# Fitting a helical minibinder to the thioesterase THEM4

The target was the acyl-coenzyme A thioesterase THEM4 from Bacteroidota: MKIPDEFQHLTPYNMNSYTDSFVSGKQQKYIELQYYRDENSLKFYARVLFHVETQGAPGIVHGGAIASVLDETMGAVSFLNKMPAVTASLTVNYHRPLPVEKTVYIITQVEKTEGRKIYIIGKMVDKNQRLFADSKGIFVKVPNERIGL

The starting design was a 94-residue minibinder: GEDDFDENFADLTDEEIKELIEENKELVQRIKKHMAEMVKWFKKELEELKKGGGKDSEEELKELKEDMEEMKESYPERIKRIEKQNEELKKRLQ

Backbone model:
């Protein structure tokens, strides 16, 4: 799977700890995902292909499918820091209808942290840098007792 | 790797493997039908853009053609992977 030039130094990343995730788990066959990380930054990346089963309007990826992939990719930054977190807020702006069966790329970045809150931004673009969606999220670090750790 | 179908099926009985092979055949047929529908959809959208003539229609036409080409590559590749999975599943029944 080819990666655009801006991603050429990225390391593929496998999130096996979420094998039952409806976004990236083994049971779903409708969204192809490959994660990448930059070991020298807090950025996290994905290459995404939404198959036709993810459509809302005919031929157009459902906004919820886009949001779920953005949410998972943005949240993965907290996993990289070994601090589980949950989504407290997710805002998605849709700029362009995304056709099914088209490869797109997600770039996420930590904007800031404030105590247990992690503010993360994301965007979804194609190989020509056309913007399909952007997002902002607030993720809250979860104490081990709350998740049984 | 990332799409290790054999690990996903390690605990299946022969009967379950036979069902999955049949389900994959049906899935391939549905994918082929969707591809045909999407080709018709793209052709219709292309004709509508040519009629419109708005200042953005030339850029939209280029983008639609690029998306159509990506679709033409994506559907056959997905079918190929499903058919390869069925080949591996059949080997497990030997």
């Amino acid at each position: 799977m080819k990666i655009p030039d801006e991603f050429q130094h990225l390391t593929p990343y496998n999130m096996n700890s979420y094998t039952d995730s409806f976004v990236s788990g083994k049971q779903q066959k409708y969204i192809e995902l490959q994660y990448y990380r930059d070991e020298n930054s807090l950025k996290f990346y994905a290459r995404v292909l939404f198959h036709v089963e993810t459509q809302g309007a005919p031929g157009i990826v459902h906004g919820g499918a886009i949001a779920s992939v953005l949410d998972e990719t943005m949240g993965a930054v907290s996993f990289l820091n070994k601090m589980p977190a949950v989504t407290a807020s997710l805002t998605v702006n849709y700029h362009r209808p995304l056709p099914v069966e088209k490869t797109v790329y997600i770039i996420t970045q930590v904007e800031k942290t404030e105590g247990r809150k992690i503010y993360i931004i994301g965007k979804m673009v194609d190989k020509n840098q056309r913007l399909f969606a952007d997002s902002k999220g607030i993720f809250v670090k979860v104490p081990n007792e709350r998740i049984g750790l | 790797g990332e799409d290790d179908f054999d690990e996903n099926f390690a605990d299946l009985t022969d009967e379950e493997i036979k069902e999955l092979i049949e389900e994959n055949k049906e899935l391939v047929q549905r994918i082929k039908k969707h591809m045909a529908e999407m080709v018709k959809w793209f052709k219709k959208e292309l004709e509508e853009l040519k009629k419109g003539g708005g200042k953005d229609s030339e850029e939209e036409l280029k983008e639609l053609k690029e998306d159509m080409e990506e679709m033409k590559e994506s559907y056959p590749e997905r079918i190929k992977r499903i058919e390869k999975q069925n080949e591996e599943l059949k080997k497990r029944l030997q």

The site consisted mostly of target loops, rich in charged and polar residues. Helix 3 of the binder made most of the contacts, with acidic side chains facing the target's Arg96, Lys102 and Arg130, and arginines facing its Glu32 and Glu53. From helix 2, the binder's His34 and Met38 rested on the target's Val52 and Gly59, respectively.

All structures and effects described here were predicted by computer, and none was measured. Each step was compared with the template, the best design up to that point.

## The polar face of helix 3

Step 1 introduced Glu70→His/Arg81→Met into the starting design and produced a predicted loss in binding. The binder's Glu70 had formed a salt bridge with the target's Lys102, and its Arg81 another with the target's Glu32. Histidine is mostly neutral and methionine is uncharged, so neither could supply the missing charge. The variant had no reliable docked position, and the two substitutions could not be judged separately. The template was unchanged.

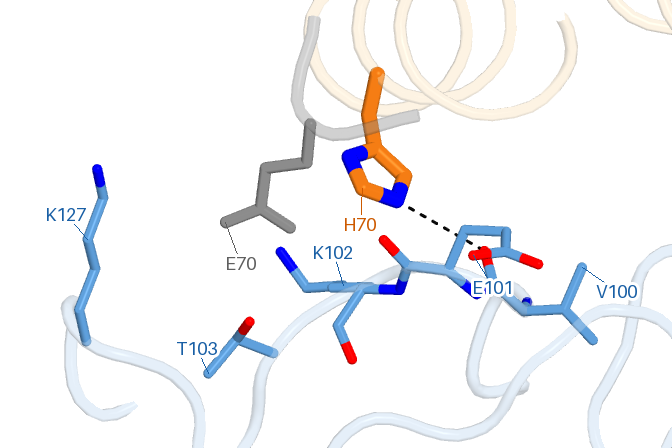
Glu70→His near the target's Glu101, Lys102 and Thr103, with the old side chain in gray, the new one in orange and target residues in blue. The close-ups each come from a single predicted structure, whose polar contacts are dashed; the description keeps to bonds found in a majority of the models.

In step 2, the calculations indicated that Glu66→Tyr disfavored complex formation. The binder's Glu66 had hydrogen-bonded to the target's Asn128, whereas the tyrosine variant could not be placed with confidence. A bulky ring may have fitted poorly against this polar loop, and it was dropped.

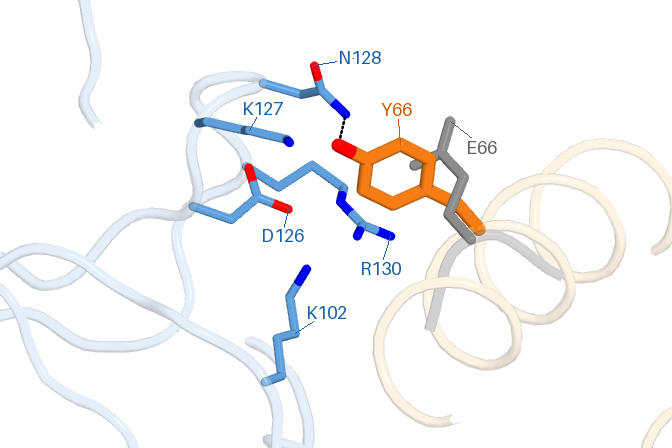
Glu66→Tyr beside the target's Asp126, Lys127, Asn128 and Arg130.

Modeling of step 3 suggested that, upon Ser74→Ala/Arg78→Lys, the binder lost affinity. Its Ser74 had touched and hydrogen-bonded to the target's Glu101, while its Arg78 had lain against the target's His51 and paired with Glu53. Alanine has no hydroxyl, and lysine keeps the charge but lacks arginine's flat guanidinium group. Either loss could explain why no dependable complex emerged, and neither substitution was kept.

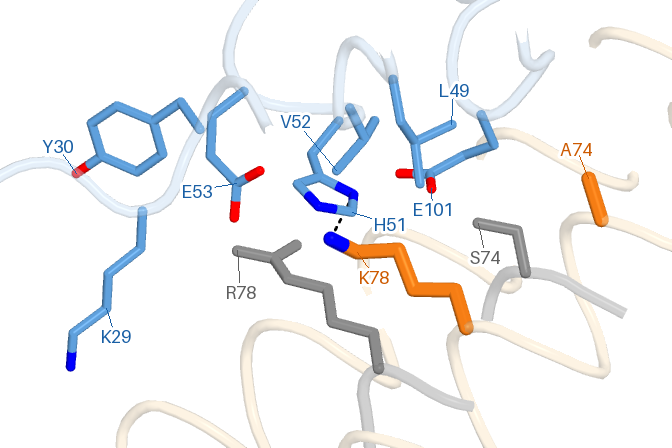
Ser74→Ala/Arg78→Lys with the target's His51, Val52, Glu53 and Glu101.

With Glu66→Asp/Ser74→Ala in step 4, the target was expected to be held more weakly. Aspartate shortened the side chain that had reached the target's Asn128, and alanine again removed the hydroxyl that had bonded to its Glu101. The docking became uncertain, and the starting design remained the template. Two losses sharing Ser74→Ala cast suspicion on that substitution, although it was never tried alone.

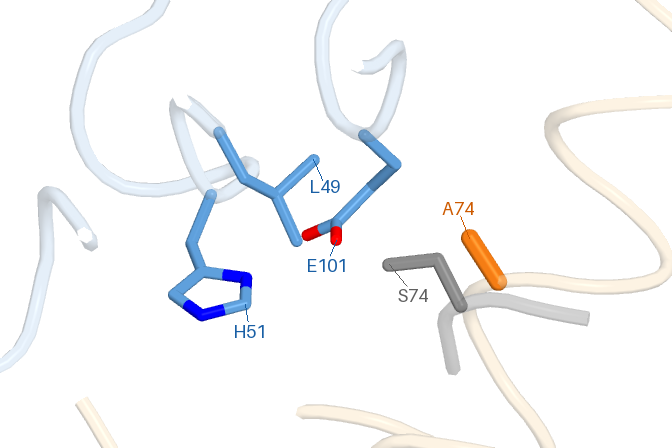
Ser74→Ala near the target's Leu49, His51 and Glu101.

Introduced in step 5, Glu63→Tyr produced a predicted gain in binding. The binder's Glu63 had formed salt bridges with the target's Arg96 and Arg130. Tyrosine gave these up and lay against the target's Asn128 and Arg130 instead, where the flat amide and guanidinium groups plausibly suited an aromatic ring.

Neighboring contacts shifted too. The binder's Glu70 gained a hydrogen bond to the backbone of the target's Thr103, while its Asp67 left the target's Pro99 and came close to the like-charged Asp126. This variant became the template, showing that a salt bridge need not be the best use of a position.

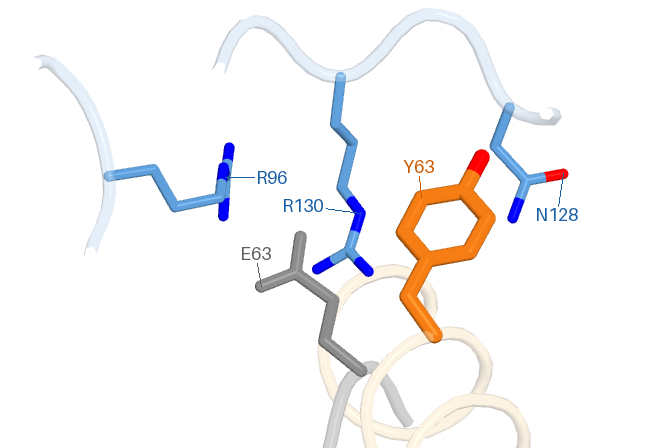
Glu63→Tyr with the target's Arg96, Asn128 and Arg130.

## Helix 2 and the margins of the site

For step 6, the calculations indicated that Met38→Arg/Phe42→Ala disfavored the complex. The binder's Met38 had nestled against the target's Gly59 and Val100, and its Phe42 had only grazed the target's Pro99. The variant found no convincing position and was set aside. A long cation may have suited this patch poorly, or removing the phenyl ring may have loosened the binder's own packing.

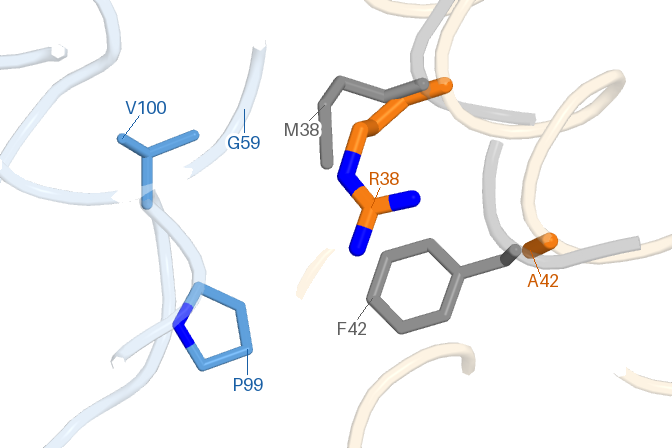
Met38→Arg/Phe42→Ala near the target's Gly59, Pro99 and Val100.

Upon Gln29→Ala in step 7, modeling suggested that the binder retained about the same affinity. Neither side chain at this helix 2 position made lasting contact with the target, and both residues are comfortable in a helix. With no clear gain, the template kept its glutamine.

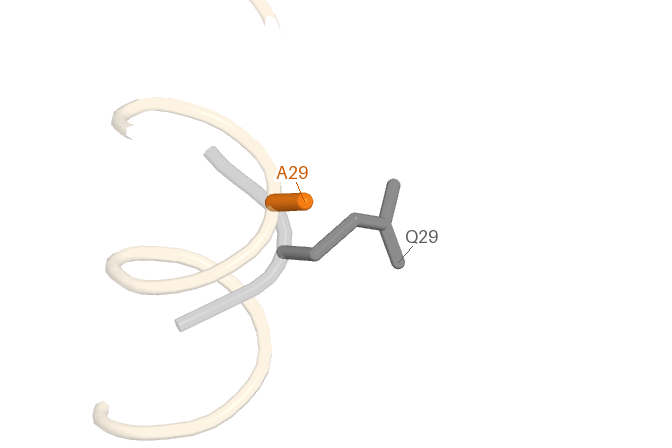
Gln29→Ala, with no target residue close enough to be drawn.

With Asn8→Ser/Glu66→Asp in step 8, the target was predicted to be held about equally tightly. Binder position 8, in helix 1, had no consistent target contact before or after. The shorter Asp66 only brushed the target's Asn128, and the bond from the binder's Glu70 to the target's Thr103 backbone disappeared. Both hydrogen bonds therefore seemed dispensable in this template. That added to the suspicion of Ser74→Ala in step 4, though the background had changed since then. The pair was not carried forward.

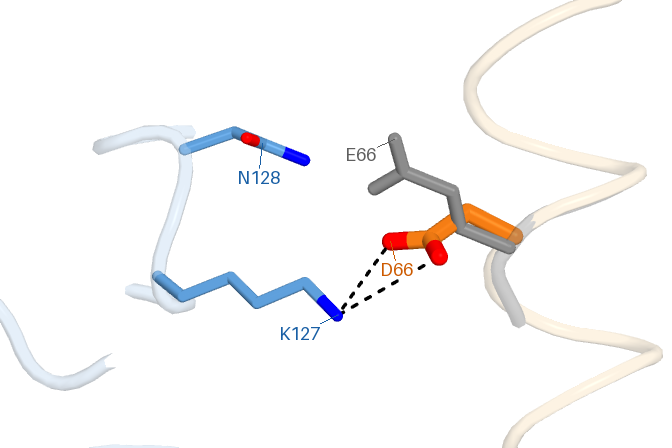
Glu66→Asp beside the target's Lys127 and Asn128.

## Packing and charge along helix 3

Step 9 introduced Asp4→Trp/Tyr75→Lys and produced a large predicted loss in binding. The binder's Asp4, in helix 1, had made only glancing contact with the target's Lys26, but its Tyr75 had rested on the target's Val52 and Glu101. No credible complex remained, and the pair was rejected. Losing the broad ring over Val52 seemed the likelier cause, although a contribution from the bulky tryptophan could not be excluded.

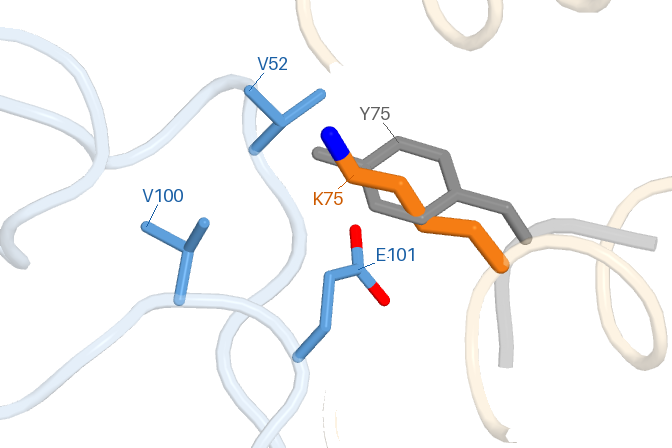
Tyr75→Lys with the target's Val52, Val100 and Glu101.

The calculations for step 10 indicated that Glu66→Lys disfavored complex formation. The hydrogen bond to the target's Asn128 dwindled to a faint touch, and a new salt bridge between the binder's Glu60 and the target's Arg130 did not compensate. Aspartate had lost the same hydrogen bond with little consequence, so charge offered a better explanation. An acid, long or short, probably suited the neighborhood of the target's Lys127 better than lysine or tyrosine did. Glu66 stayed in the template.

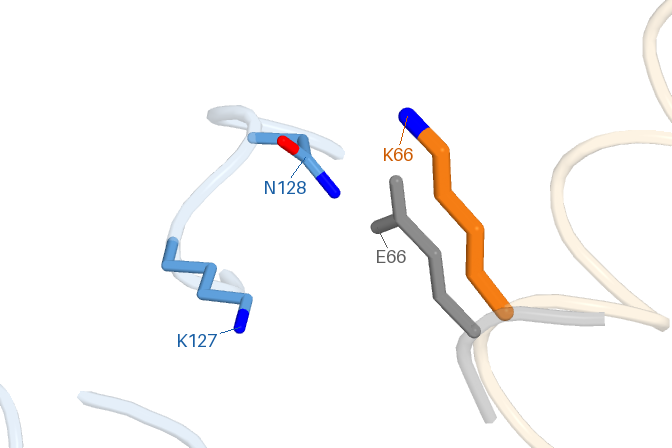
Glu66→Lys beside the target's Lys127 and Asn128.

In step 11, modeling suggested that the binder lost affinity upon Leu27→Phe/Tyr63→His. Its Leu27, in helix 2, had scarcely reached the target's Glu53, whereas phenylalanine settled against the target's Tyr30. His63 still met the target's Arg130 but no longer covered Asn128, and the binder's Arg78 gained a hydrogen bond to the backbone of the target's Lys29. The smaller ring at position 63 may have cost more than the new contacts returned, but the pair did not isolate it. Neither substitution was adopted.

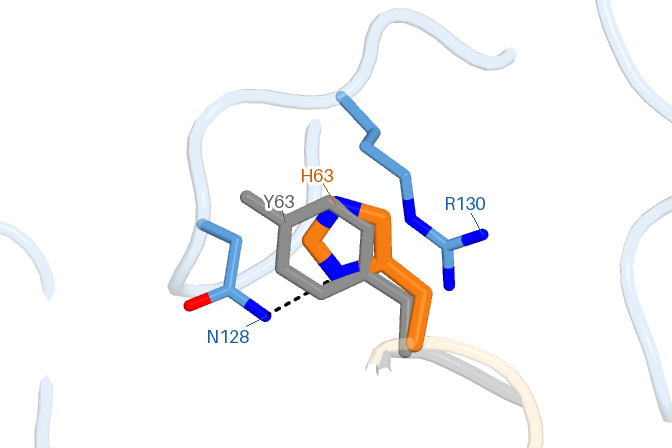
Tyr63→His with the target's Asn128 and Arg130.

With Glu60→Gln/Asp67→Arg in step 12, the target was expected to be held far more weakly. In the template, the binder's Glu60 had paired with the target's Arg96, and its Asp67 with the target's Lys102 and Arg130. Glutamine removed one negative charge, and arginine reversed the other among basic neighbors. Repulsion there probably outweighed any benefit from the target's nearby Asp126. The variant could not be docked reliably and was discarded.

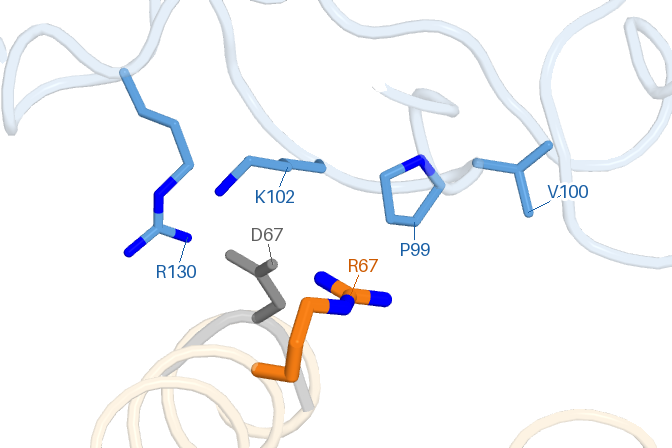
Asp67→Arg near the target's Pro99, Val100, Lys102 and Arg130.

Introduced in step 13, Glu60→Met/Arg78→Glu produced a large predicted loss in binding. Methionine could not form the salt bridge to the target's Arg96, and glutamate replaced the arginine that had met the target's His51 and Glu53. Setting one acid opposite another was a plausible reason for the uncertain docking. However, this step and the previous one both removed the binder's Glu60, so the charge reversals could not take all the blame. The template again stood.

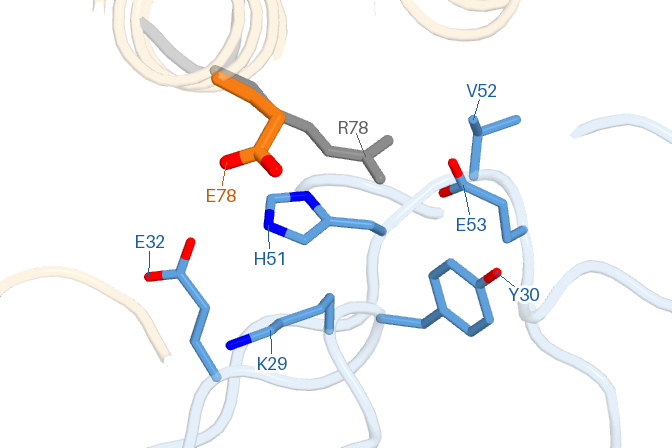
Arg78→Glu, with the variant laid onto the earlier design's pose, near the target's Glu32, His51 and Glu53.

## Helix 2 at the target's Gly59 loop

In step 14, the calculations indicated that Asn8→Asp/Trp41→Arg favored complex formation. Binder position 8 still made no persistent contact with the target. The binder's Trp41 had leaned on the target's Ile60, while arginine lay against Pro58, and the binder's Asp67 was no longer close to the target's Asp126. A flexible side chain may have followed the loop better than a rigid indole, though an indirect effect of Asp8 remained possible. Both substitutions entered the template.

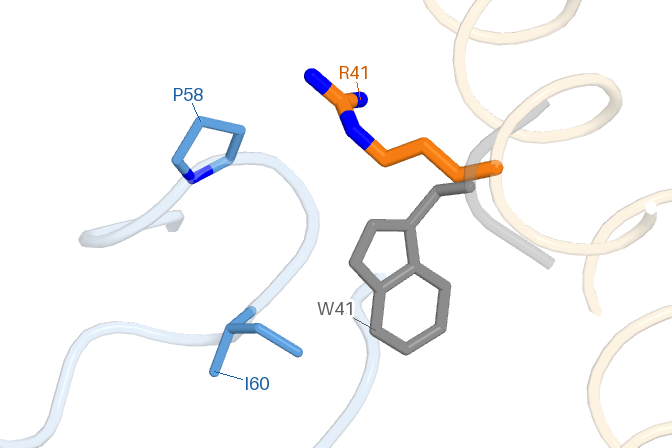
Trp41→Arg beside the target's Pro58 and Ile60.

Modeling of step 15 suggested that, upon Met38→Asp/Ser57→Gly, the binder gained a great deal of affinity. The contacts did not explain this. The binder's Asp38 only skimmed the target's Gly59 and Val100, where methionine had packed, and binder position 57 in helix 3 had no regular target contact with either residue. The binder's Asp67 even returned to the vicinity of the target's Asp126. Methionine's packing was evidently not essential, which suggested that its removal alone did not explain step 6. Both substitutions were kept, with the credit undivided.

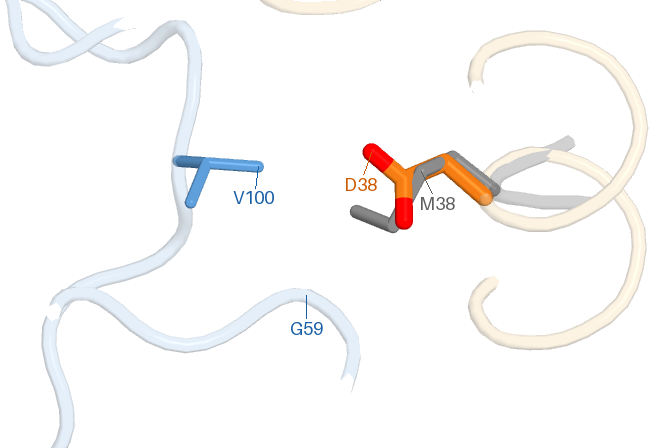
Met38→Asp near the target's Gly59 and Val100.

## What the target wants from a binder

The best design overall came from step 15 and carried Asn8→Asp/Met38→Asp/Trp41→Arg/Ser57→Gly/Glu63→Tyr: GEDDFDEDFADLTDEEIKELIEENKELVQRIKKHMAEDVKRFKKELEELKKGGGKDGEEELKYLKEDMEEMKESYPERIKRIEKQNEELKKRLQ

Its interface was modeled with confidence, and its predicted binding was far better than that of the starting design. In this complex, the binder's Arg41 lay against the target's Gly59, its Met71 against Glu101, and its Asp4 paired with the target's Lys26.

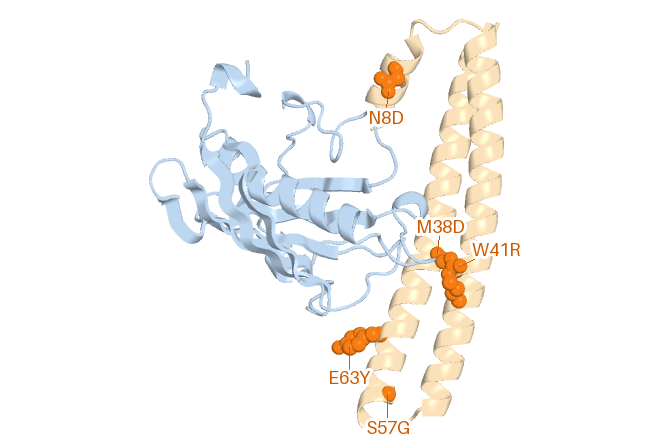
The whole final complex, with the target in pale blue, the binder in pale orange and the side chains that differ from the start as orange spheres.

The predictions favored a helix 3 that matched the target's charges. This meant acids at binder positions 67 and 70 facing the target's Lys102 and Arg130, an acid at 66 beside its Asn128, and arginines at 78 and 81 facing its Glu53 and Glu32. Designs retaining the binder's Glu60 and the hydroxyl of its Ser74 also fared better. Most of this evidence came from paired substitutions.

The predictions also favored tyrosines at binder position 63, over the target's Asn128 and Arg130, and at 75, over its Val52 and Glu101. The gain at 63 was the only one traced to a single substitution. On helix 2, His34 remained against the target's Val52 and was never varied, while Asp38 and Arg41, each introduced with a partner, showed that large hydrophobic groups were not required near the target's Gly59.

The changes to avoid, according to the predictions, were tyrosine or lysine at binder position 66 and the combinations that reversed the charge at 67 or 78 or removed the ring at 75.